How does a protein grip a surface where greasy side chains, proline rings and charged groups lie side by side? That is the problem posed by this site, mostly helix and loop, on a stress-response A/B barrel domain-containing protein. Covering nonpolar atoms is generally favorable, whereas polar groups stripped of water need new partners. The binder here is a nanobody, and all structures and binding effects described are computed, not measured.

Target sequence: MFEHLVAFKFNKTLPQEKQQELLDTLYAFKGQIPGIVELTAGINETEETGNIHGFTIGLRVTFEDRDSLQRYGPHPAHQQFVKLLDGIVDQVIVIDYPFQ

Starting binder sequence: QVQLQESGGGLVQAGGSLRLSCAASGNISSIYVMGWYRQAPGKEREFVAGILKDIAYYADSVKGRFTISRDNAKNTVYLQMNSLKPEDTAVYYCAAFVRSRYKLYWGQGTQVTVSS

The predicted pose of the binder on its target:
């Protein structure tokens, strides 16, 4: 299997409605994008506040394999999510690794 | 920064064909996905087609009629549009997705008008 971990830092505080729209769109990926075994997304609620560094939304996608992850990027559902983020993202951290 | 230059739009009769081109320049190595969106009057800009390496994806409304392709030597992406319908009338935008910061770069758009 292959893990895809993402953390988002935005260039402004997002309204709750916008945050919910992003989370709903992310959760819909499992029904739309082939090869997703498991997906979770959420607002950063860490007690390690010195380690937030402005990252407020986390995403975890477990893929069946590397090929499924590669097909995820250009997939229309993911590209439409990218459009929702246009102009509001400051930084993104991505960590991809294989696991059993 | 990425610059995109579109060409190939115009007026065409229903059932006809057009080929759009989009040349990329600037920080080309940062581009993850290239593709096309379109915006009809009074509507939101919608995804049409995208390509990463040899993997192409299409909106359901254009599957079987449109083909996206790339020429790596020219850093250019093409959209071959066949069997055009009046519903395909829109401004077509080339887009480059840079995965860092989830940044979209846009061309200026090219008008496609399909007359009945």
């Amino acid at each position: 299997m292959f893990e895809h971990l993402v953390a988002f830092k935005f260039n402004k505080t997002l309204p709750q409605e916008k945050q919910q729209e992003l989370l709903d769109t992310l959760y819909a990926f499992k029904g739309q994008i082939p090869g997703i075994v498991e997906l979770t997304a959420g607002i950063n609620e860490t007690e390690e506040t010195g380690n937030i560094h402005g990252f407020t939304i986390g995403l975890r996608v477990t893929f069946e394999d590397r090929d499924s992850l590669q097909r995820y990027g250009p997939h229309p559902a993911h590209q439409q999510f990218v459009k929702l983020l246009d102009g509001i993202v400051d930084q993104v951290i991505v960590i991809d690794y294989p696991f059993q | 920064q990425v610059q995109l230059q579109e060409s190939g739009g115009g007026l065409v009769q229903a059932g006809g064909s057009l080929r759009l081109s989009c040349a990329a320049s600037g920080n080309i190595s940062s581009i993850y996905v290239m593709g096309w969106y379109r915006q009809a009057p009074g509507k939101e800009r919608e995804f049409v087609a995208g390509i990463l390496k040899d993997i192409a994806y299409y909106a359901d409304s254009v599957k079987g009629r449109f083909t996206i392709s790339r020429d790596n030597a020219k850093n250019t992406v093409y959209l071959q549009m066949n069997s055009l319908k009046p519903e395909d009338t829109a401004v077509y935008y080339c887009a480059a997705f840079v995965r860092s910061r989830y940044k979209l770069y846009w061309g200026q758009g090219t008008q496609v008008t399909v007359s009945s």

At the start, the binder's CDR1 and CDR2 loops gather around target P74, while CDR3 covers target V82, L85 and V92. The binder's framework also reaches the target, notably at Q79 and K83. Each step mutates the binder and is compared with the baseline, the best design so far.

Step 1. Should we worry that Y102F might wreck binding?

Prediction: No, it should enhance binding, and it becomes the baseline. In CDR3, Y102 lies against target F8, V82, L85 and V92 and hydrogen-bonds to target H78. Phenylalanine gives up target H78 and F81, keeps the other contacts and adds V89. This largely nonpolar patch seems to prefer a ring without a hydroxyl.

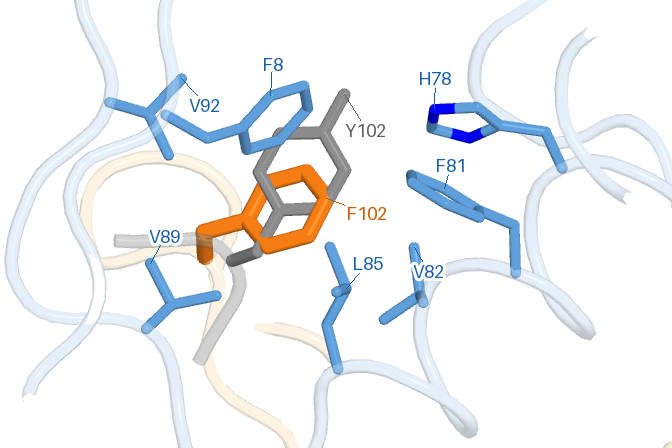
Y102F among target F8, H78, V82, L85 and V92, with the old side chain gray, the new one orange and target residues blue. Throughout, dashed lines are the polar contacts of just the one model drawn; the text counts only contacts that most of the models share.

Step 2. Imagine a binder that differs from the baseline only by L52A. How would its affinity compare?

Prediction: Roughly unchanged, so the baseline stays. Both leucine and alanine at this CDR2 position touch target P74, although binder F47 loses contact with target Q79. Leucine's extra carbons apparently add little.

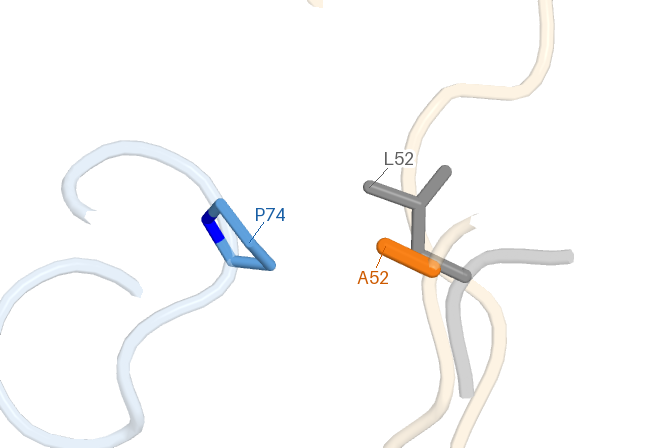
L52A beside target P74.

Step 3. In short, what is the expected effect of V98D with R101L?

Prediction: Diminished binding, and neither is kept. These CDR3 positions have no lasting target contact before or after. Elsewhere, binder Y37 loses its hydrogen bond to the backbone of target Q79, and binder F47 leaves the same residue. The effect may be indirect, perhaps through loop shape.

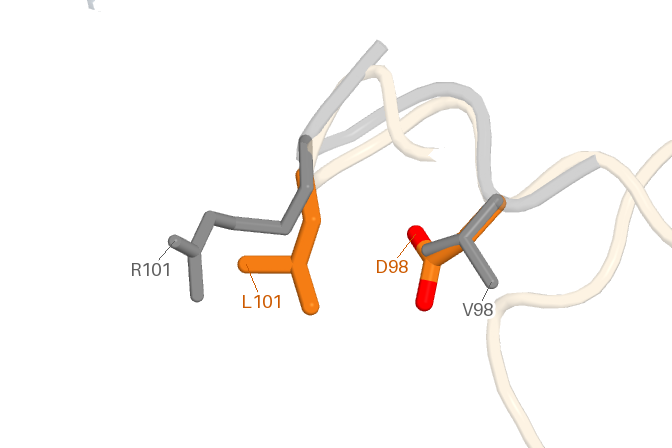
V98D and R101L, with no target residue close enough to draw.

Step 4. What do V33T and F102Y together do to binding?

Prediction: Decline. In CDR1, V33 touches target P74 and Q79, but the more polar threonine retains only P74. Y102 regains its hydrogen bond to target H78 and loses V89. Reversing step 1 probably contributes, leaving threonine's share uncertain. The baseline stands.

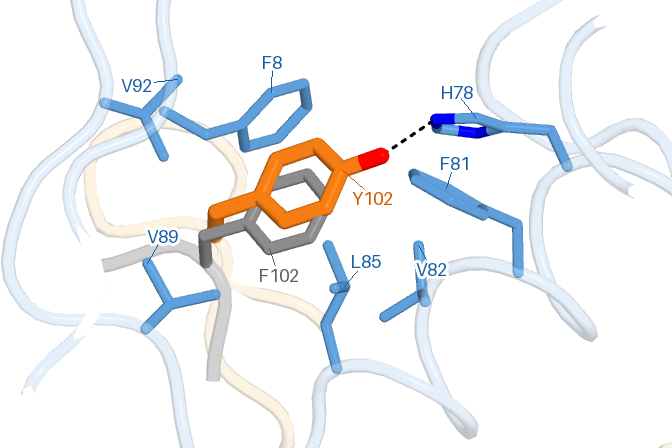
F102Y among target F8, H78, V82, V89 and V92.

Step 5. Does a variant with V33Y and L104W still hold the target as well as before?

Prediction: No, it holds far less well and is dropped. In the baseline, V33 rests against target P74 and Q79, and L104 in CDR3 against target V82, K83 and D86. The variant cannot be placed reliably on the target. Crowding by either larger ring is plausible.

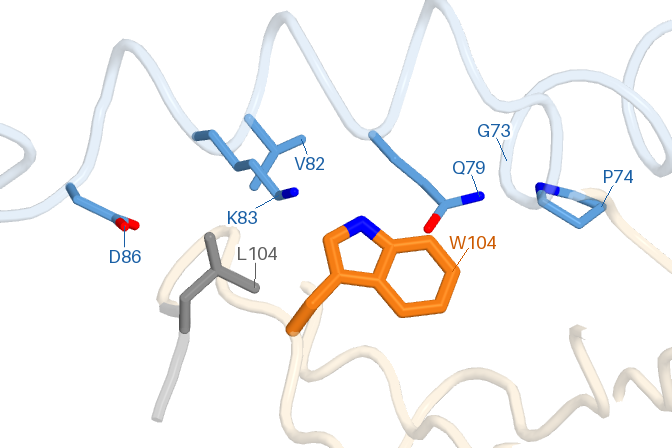
L104W, shown with target Q79, V82, K83 and D86.

Step 6. Is there reason to fear that F102L spoils binding?

Prediction: Yes, binding is expected to worsen greatly, so F102 stays. Its ring contacts target F8, V82, L85, V89 and V92, while the leucine variant has no dependable bound model. Being nonpolar is apparently not enough here: the patch may need a ring's reach and broad face.

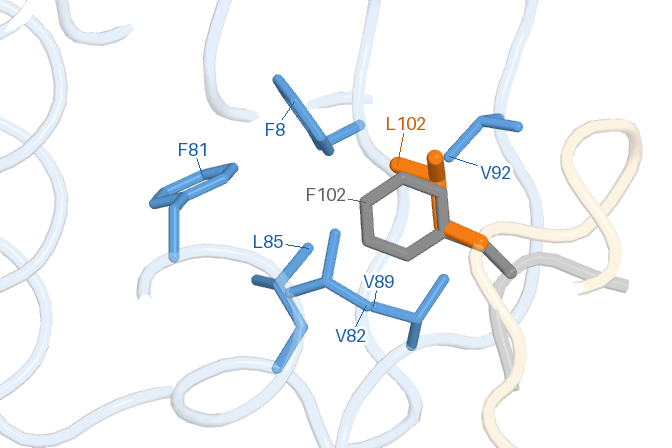
F102L among target F8, V82, L85, V89 and V92.

Step 7. Suppose only L52W and F97D are added to the baseline. How does affinity compare?

Prediction: Higher, and both are carried forward. W52 extends beyond target P74 to Q70 and R71. In CDR3, D97 trades phenylalanine's contact with target V82 for packing and a hydrogen bond with target Q79, whose amide suits a carboxylate. Binder Y32 gains target P74, while binder Y37 and F47 lose contacts. Either mutation, or both, could supply the gain.

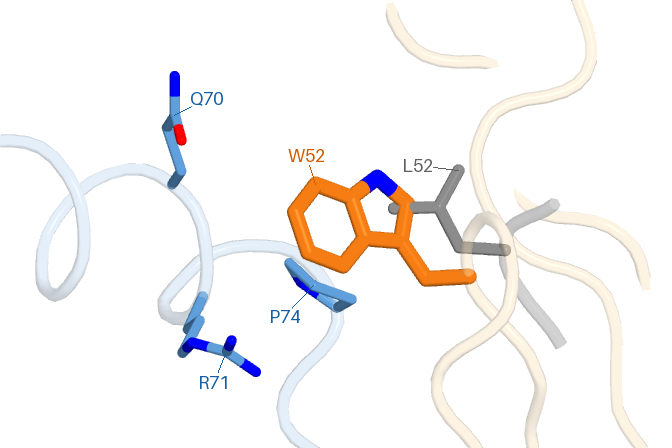
L52W beside target Q70, R71 and P74.

Step 8. Briefly, what should Y32R do to binding?

Prediction: It should weaken it, so Y32 remains. Both side chains at this CDR1 position touch target G73 and P74, though binder Y57 loses its contact with P74. The contacts explain little, but a flexible, charged arginine may cover this spot less well than a ring.

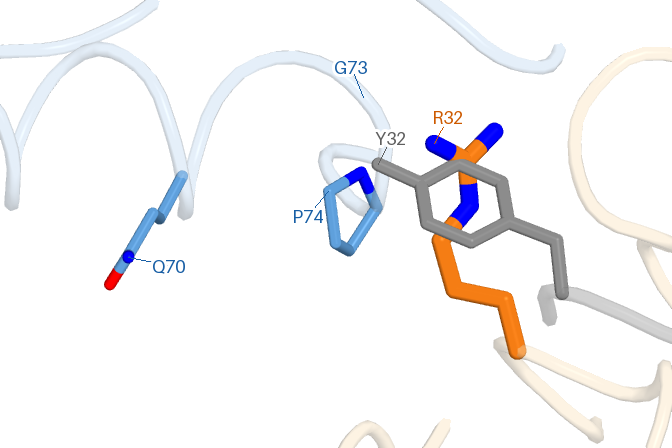
Y32R near target Q70, G73 and P74.

Step 9. Which word sums up the binding consequence of V33L with L104T?

Prediction: Loss. L33 keeps valine's contacts with target P74 and Q79. T104 replaces packing against target V82 and K83 with a hydrogen bond to K83, and binder D97 leaves Q79 for a salt bridge with that lysine. The new polar links seem not to repay what is lost, and the pair is discarded.

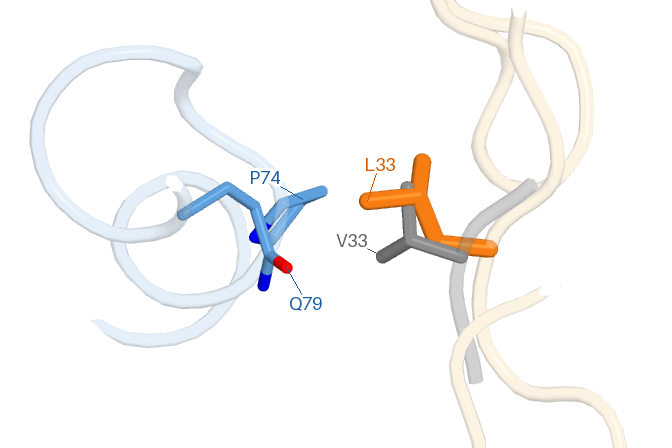
V33L beside target P74 and Q79.

Step 10. Does the W52H variant grip the target as well as the baseline does?

Prediction: No, less well, and W52 is retained. Histidine touches target P74 but no longer Q70 or R71. Binder I55 and Y57 pick up contacts with target R71, while binder Y32 loses P74. Tryptophan's larger surface appears useful in this baseline.

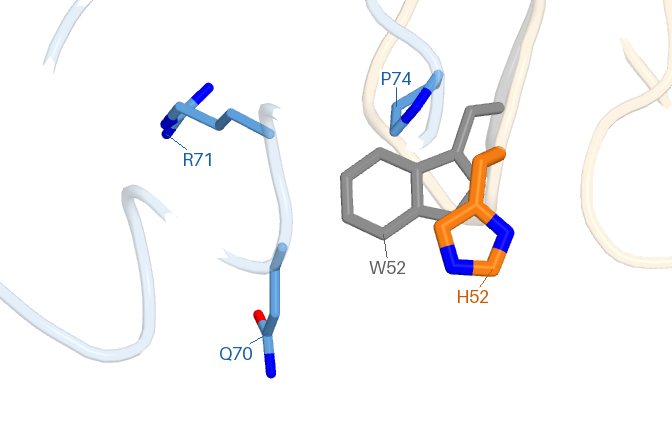
W52H beside target Q70, R71 and P74.

Step 11. Should we be concerned that Y57D might damage binding?

Prediction: No, it should strengthen binding, and it joins the baseline. Aspartate in CDR2 keeps tyrosine's contacts with target P74, H75 and P76. Among several gains and losses elsewhere, binder Y37 recovers its hydrogen bond to the backbone of target Q79 and its contact with K83. The smaller residue may let the binder settle differently, and no salt bridge appears that would credit its charge.

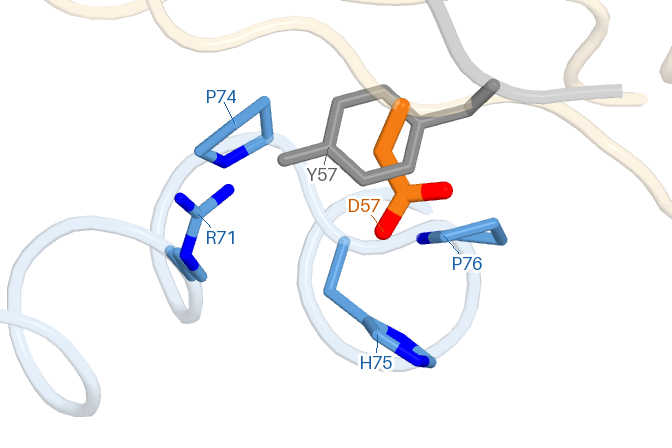
Y57D against target P74, H75 and P76.

Step 12. Picture the baseline with L104Y as its only change. Where does its affinity stand?

Prediction: Far lower, so L104 stays. Tyrosine preserves packing against target V82 and K83 and the backbone hydrogen bond to target D86, and even adds hydrogen bonds to target Q79. However, packing against D86 goes, and binder D97 loses target V82. Bulk may disturb the fit, though the contacts hardly explain so large a drop.

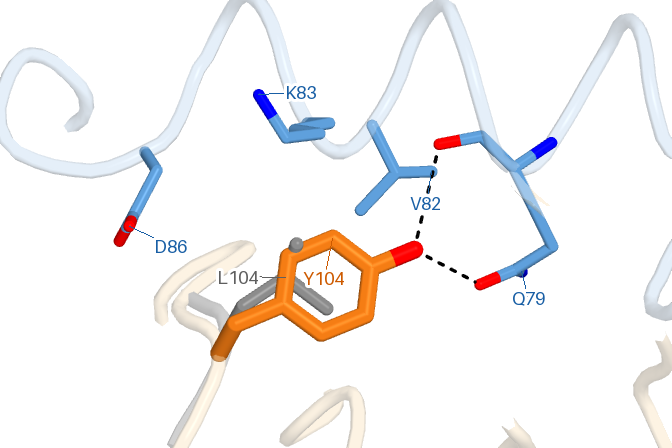
L104Y among target Q79, V82, K83 and D86.

Step 13. What effect is expected from V33F?

Prediction: Much weaker binding, and it is not kept. V33 now nestles against target G73, P74 and Q79, whereas phenylalanine yields no trustworthy bound arrangement. Glycine and proline offer no flexible side chain that could move aside, so a large ring probably lacks room.

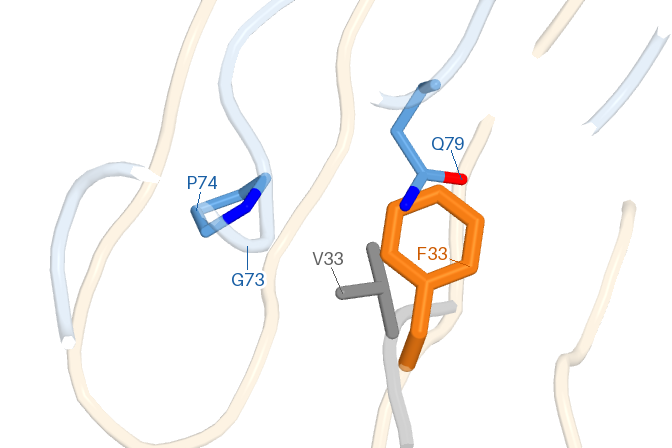
V33F laid onto the earlier design's pose, beside target G73, P74 and Q79.

Step 14. What verdict describes binding after V33N with I55G?

Prediction: Collapse. The baseline stands, with V33 against target G73, P74 and Q79, and I55 in CDR2 against target Q70, R71 and P74. The variant's placement is too uncertain to read contacts from. Asparagine adds polarity, while glycine removes a side chain and loosens the loop, so either could be responsible.

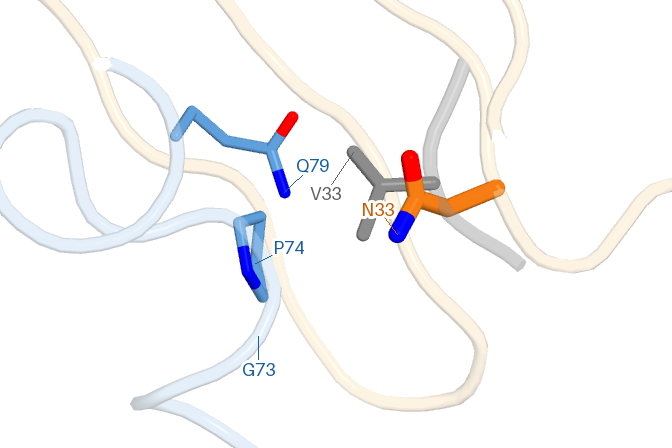
V33N laid onto the earlier design's pose, near target G73, P74 and Q79.

Step 15. With I51L and D57N, does the binder hold on as well as before?

Prediction: No, far less well, and both are dropped. In CDR2, I51 only grazes target P74, and L51 makes no lasting contact. N57 keeps target P76 but loses P74 and H75, while binder I55 leaves target Q70 and R71. The loop may shift, whether from altered internal packing or the lost charge.

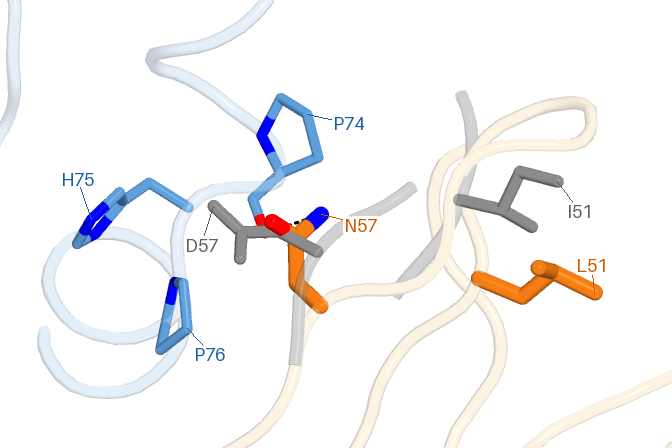
I51L and D57N near target P74, H75 and P76.

Step 16. Need we worry that A59F harms binding?

Prediction: No, it seems to leave binding alone, and the baseline is unchanged. A59 in CDR2 brushes target P76, and phenylalanine only skims P76 and Q80. Added bulk at this edge apparently buries too little surface to matter.

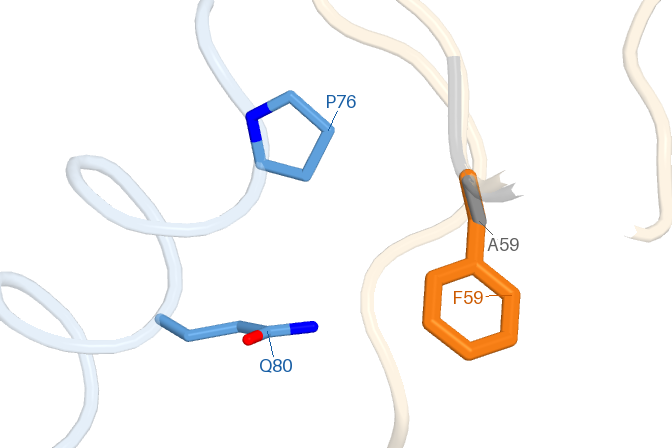
A59F near target P76 and Q80.

Step 17. Consider a binder differing from the baseline only by Y58F and S100P. How would its affinity compare?

Prediction: Higher, and both are adopted. Before and after, position 58 in CDR2 just grazes target P76, as position 100 in CDR3 does target V92. Binder W106 exchanges a hydrogen bond to target D86 for packing against K83, and binder F102 loses target F8. These contacts do not explain the gain. Proline may steady CDR3, but neither mutation is tested alone.

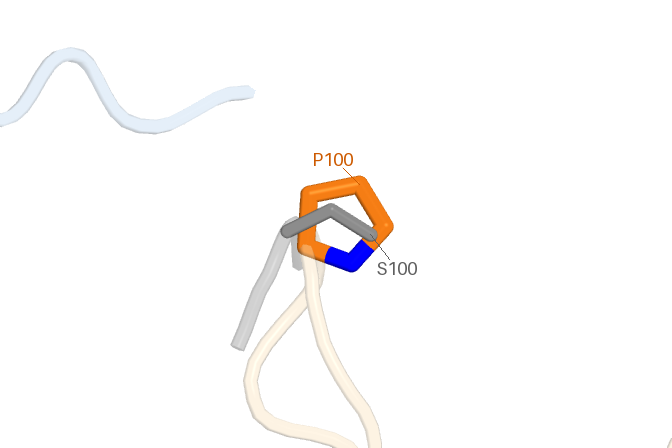
S100P, with no target residue close enough to draw.

Step 18. Put briefly, how is V33A expected to affect binding?

Prediction: It should weaken it greatly, so V33 stays. Alanine lacks the branches with which valine meets target G73, P74 and Q79, and no reliable complex emerges. Together with step 13, this suggests a space that must be filled but not overfilled.

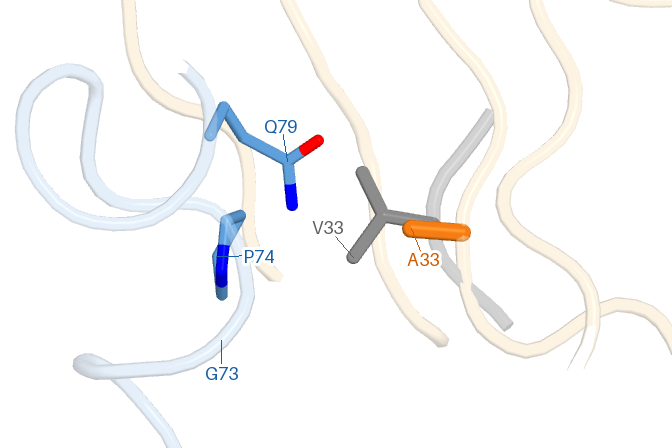
V33A beside target G73, P74 and Q79.

The best design is the baseline from step 17, carrying L52W, Y57D, Y58F, F97D, S100P and Y102F. It is predicted to bind far better than the start, and its interface is modelled with confidence.

Final binder sequence: QVQLQESGGGLVQAGGSLRLSCAASGNISSIYVMGWYRQAPGKEREFVAGIWKDIADFADSVKGRFTISRDNAKNTVYLQMNSLKPEDTAVYYCAADVRPRFKLYWGQGTQVTVSS

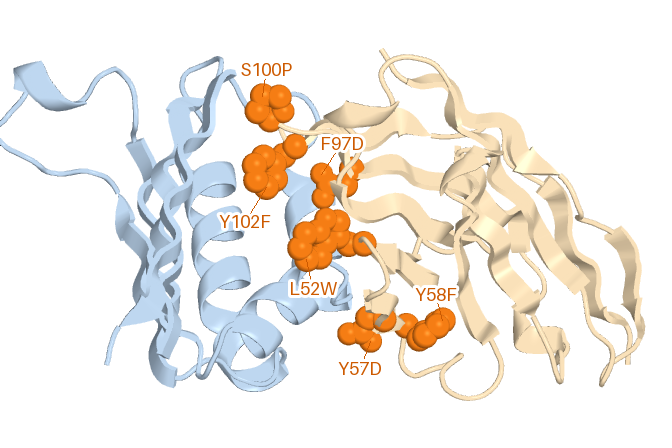
The whole final complex, with the target pale blue, the binder pale orange and side chains that differ from the start as orange spheres.

For this target, the predictions favor closely fitted nonpolar side chains at three binder positions: valine at 33 against target G73, P74 and Q79, phenylalanine at 102 against target V82, L85 and V92, and leucine at 104 against target V82 and K83.

Around these, they favor tyrosine at binder position 32 over target G73, tryptophan at 52 reaching target Q70, and aspartate at 57 along target P74 to P76. Binder I55 adds packing, and binder D97 hydrogen-bonds to target Q79, although neither contribution is isolated. Binder R101 bonds to the backbone of target D90, and the framework's Y37, F47 and W106 support the interface around target P76, Q79 and K83.

The predictions argue against shrinking or enlarging binder position 33, removing the ring or restoring the hydroxyl at 102, and placing a bulky aromatic at 104. At 102 and 104 in particular, they favor a well-matched nonpolar shape over an extra hydrogen bond.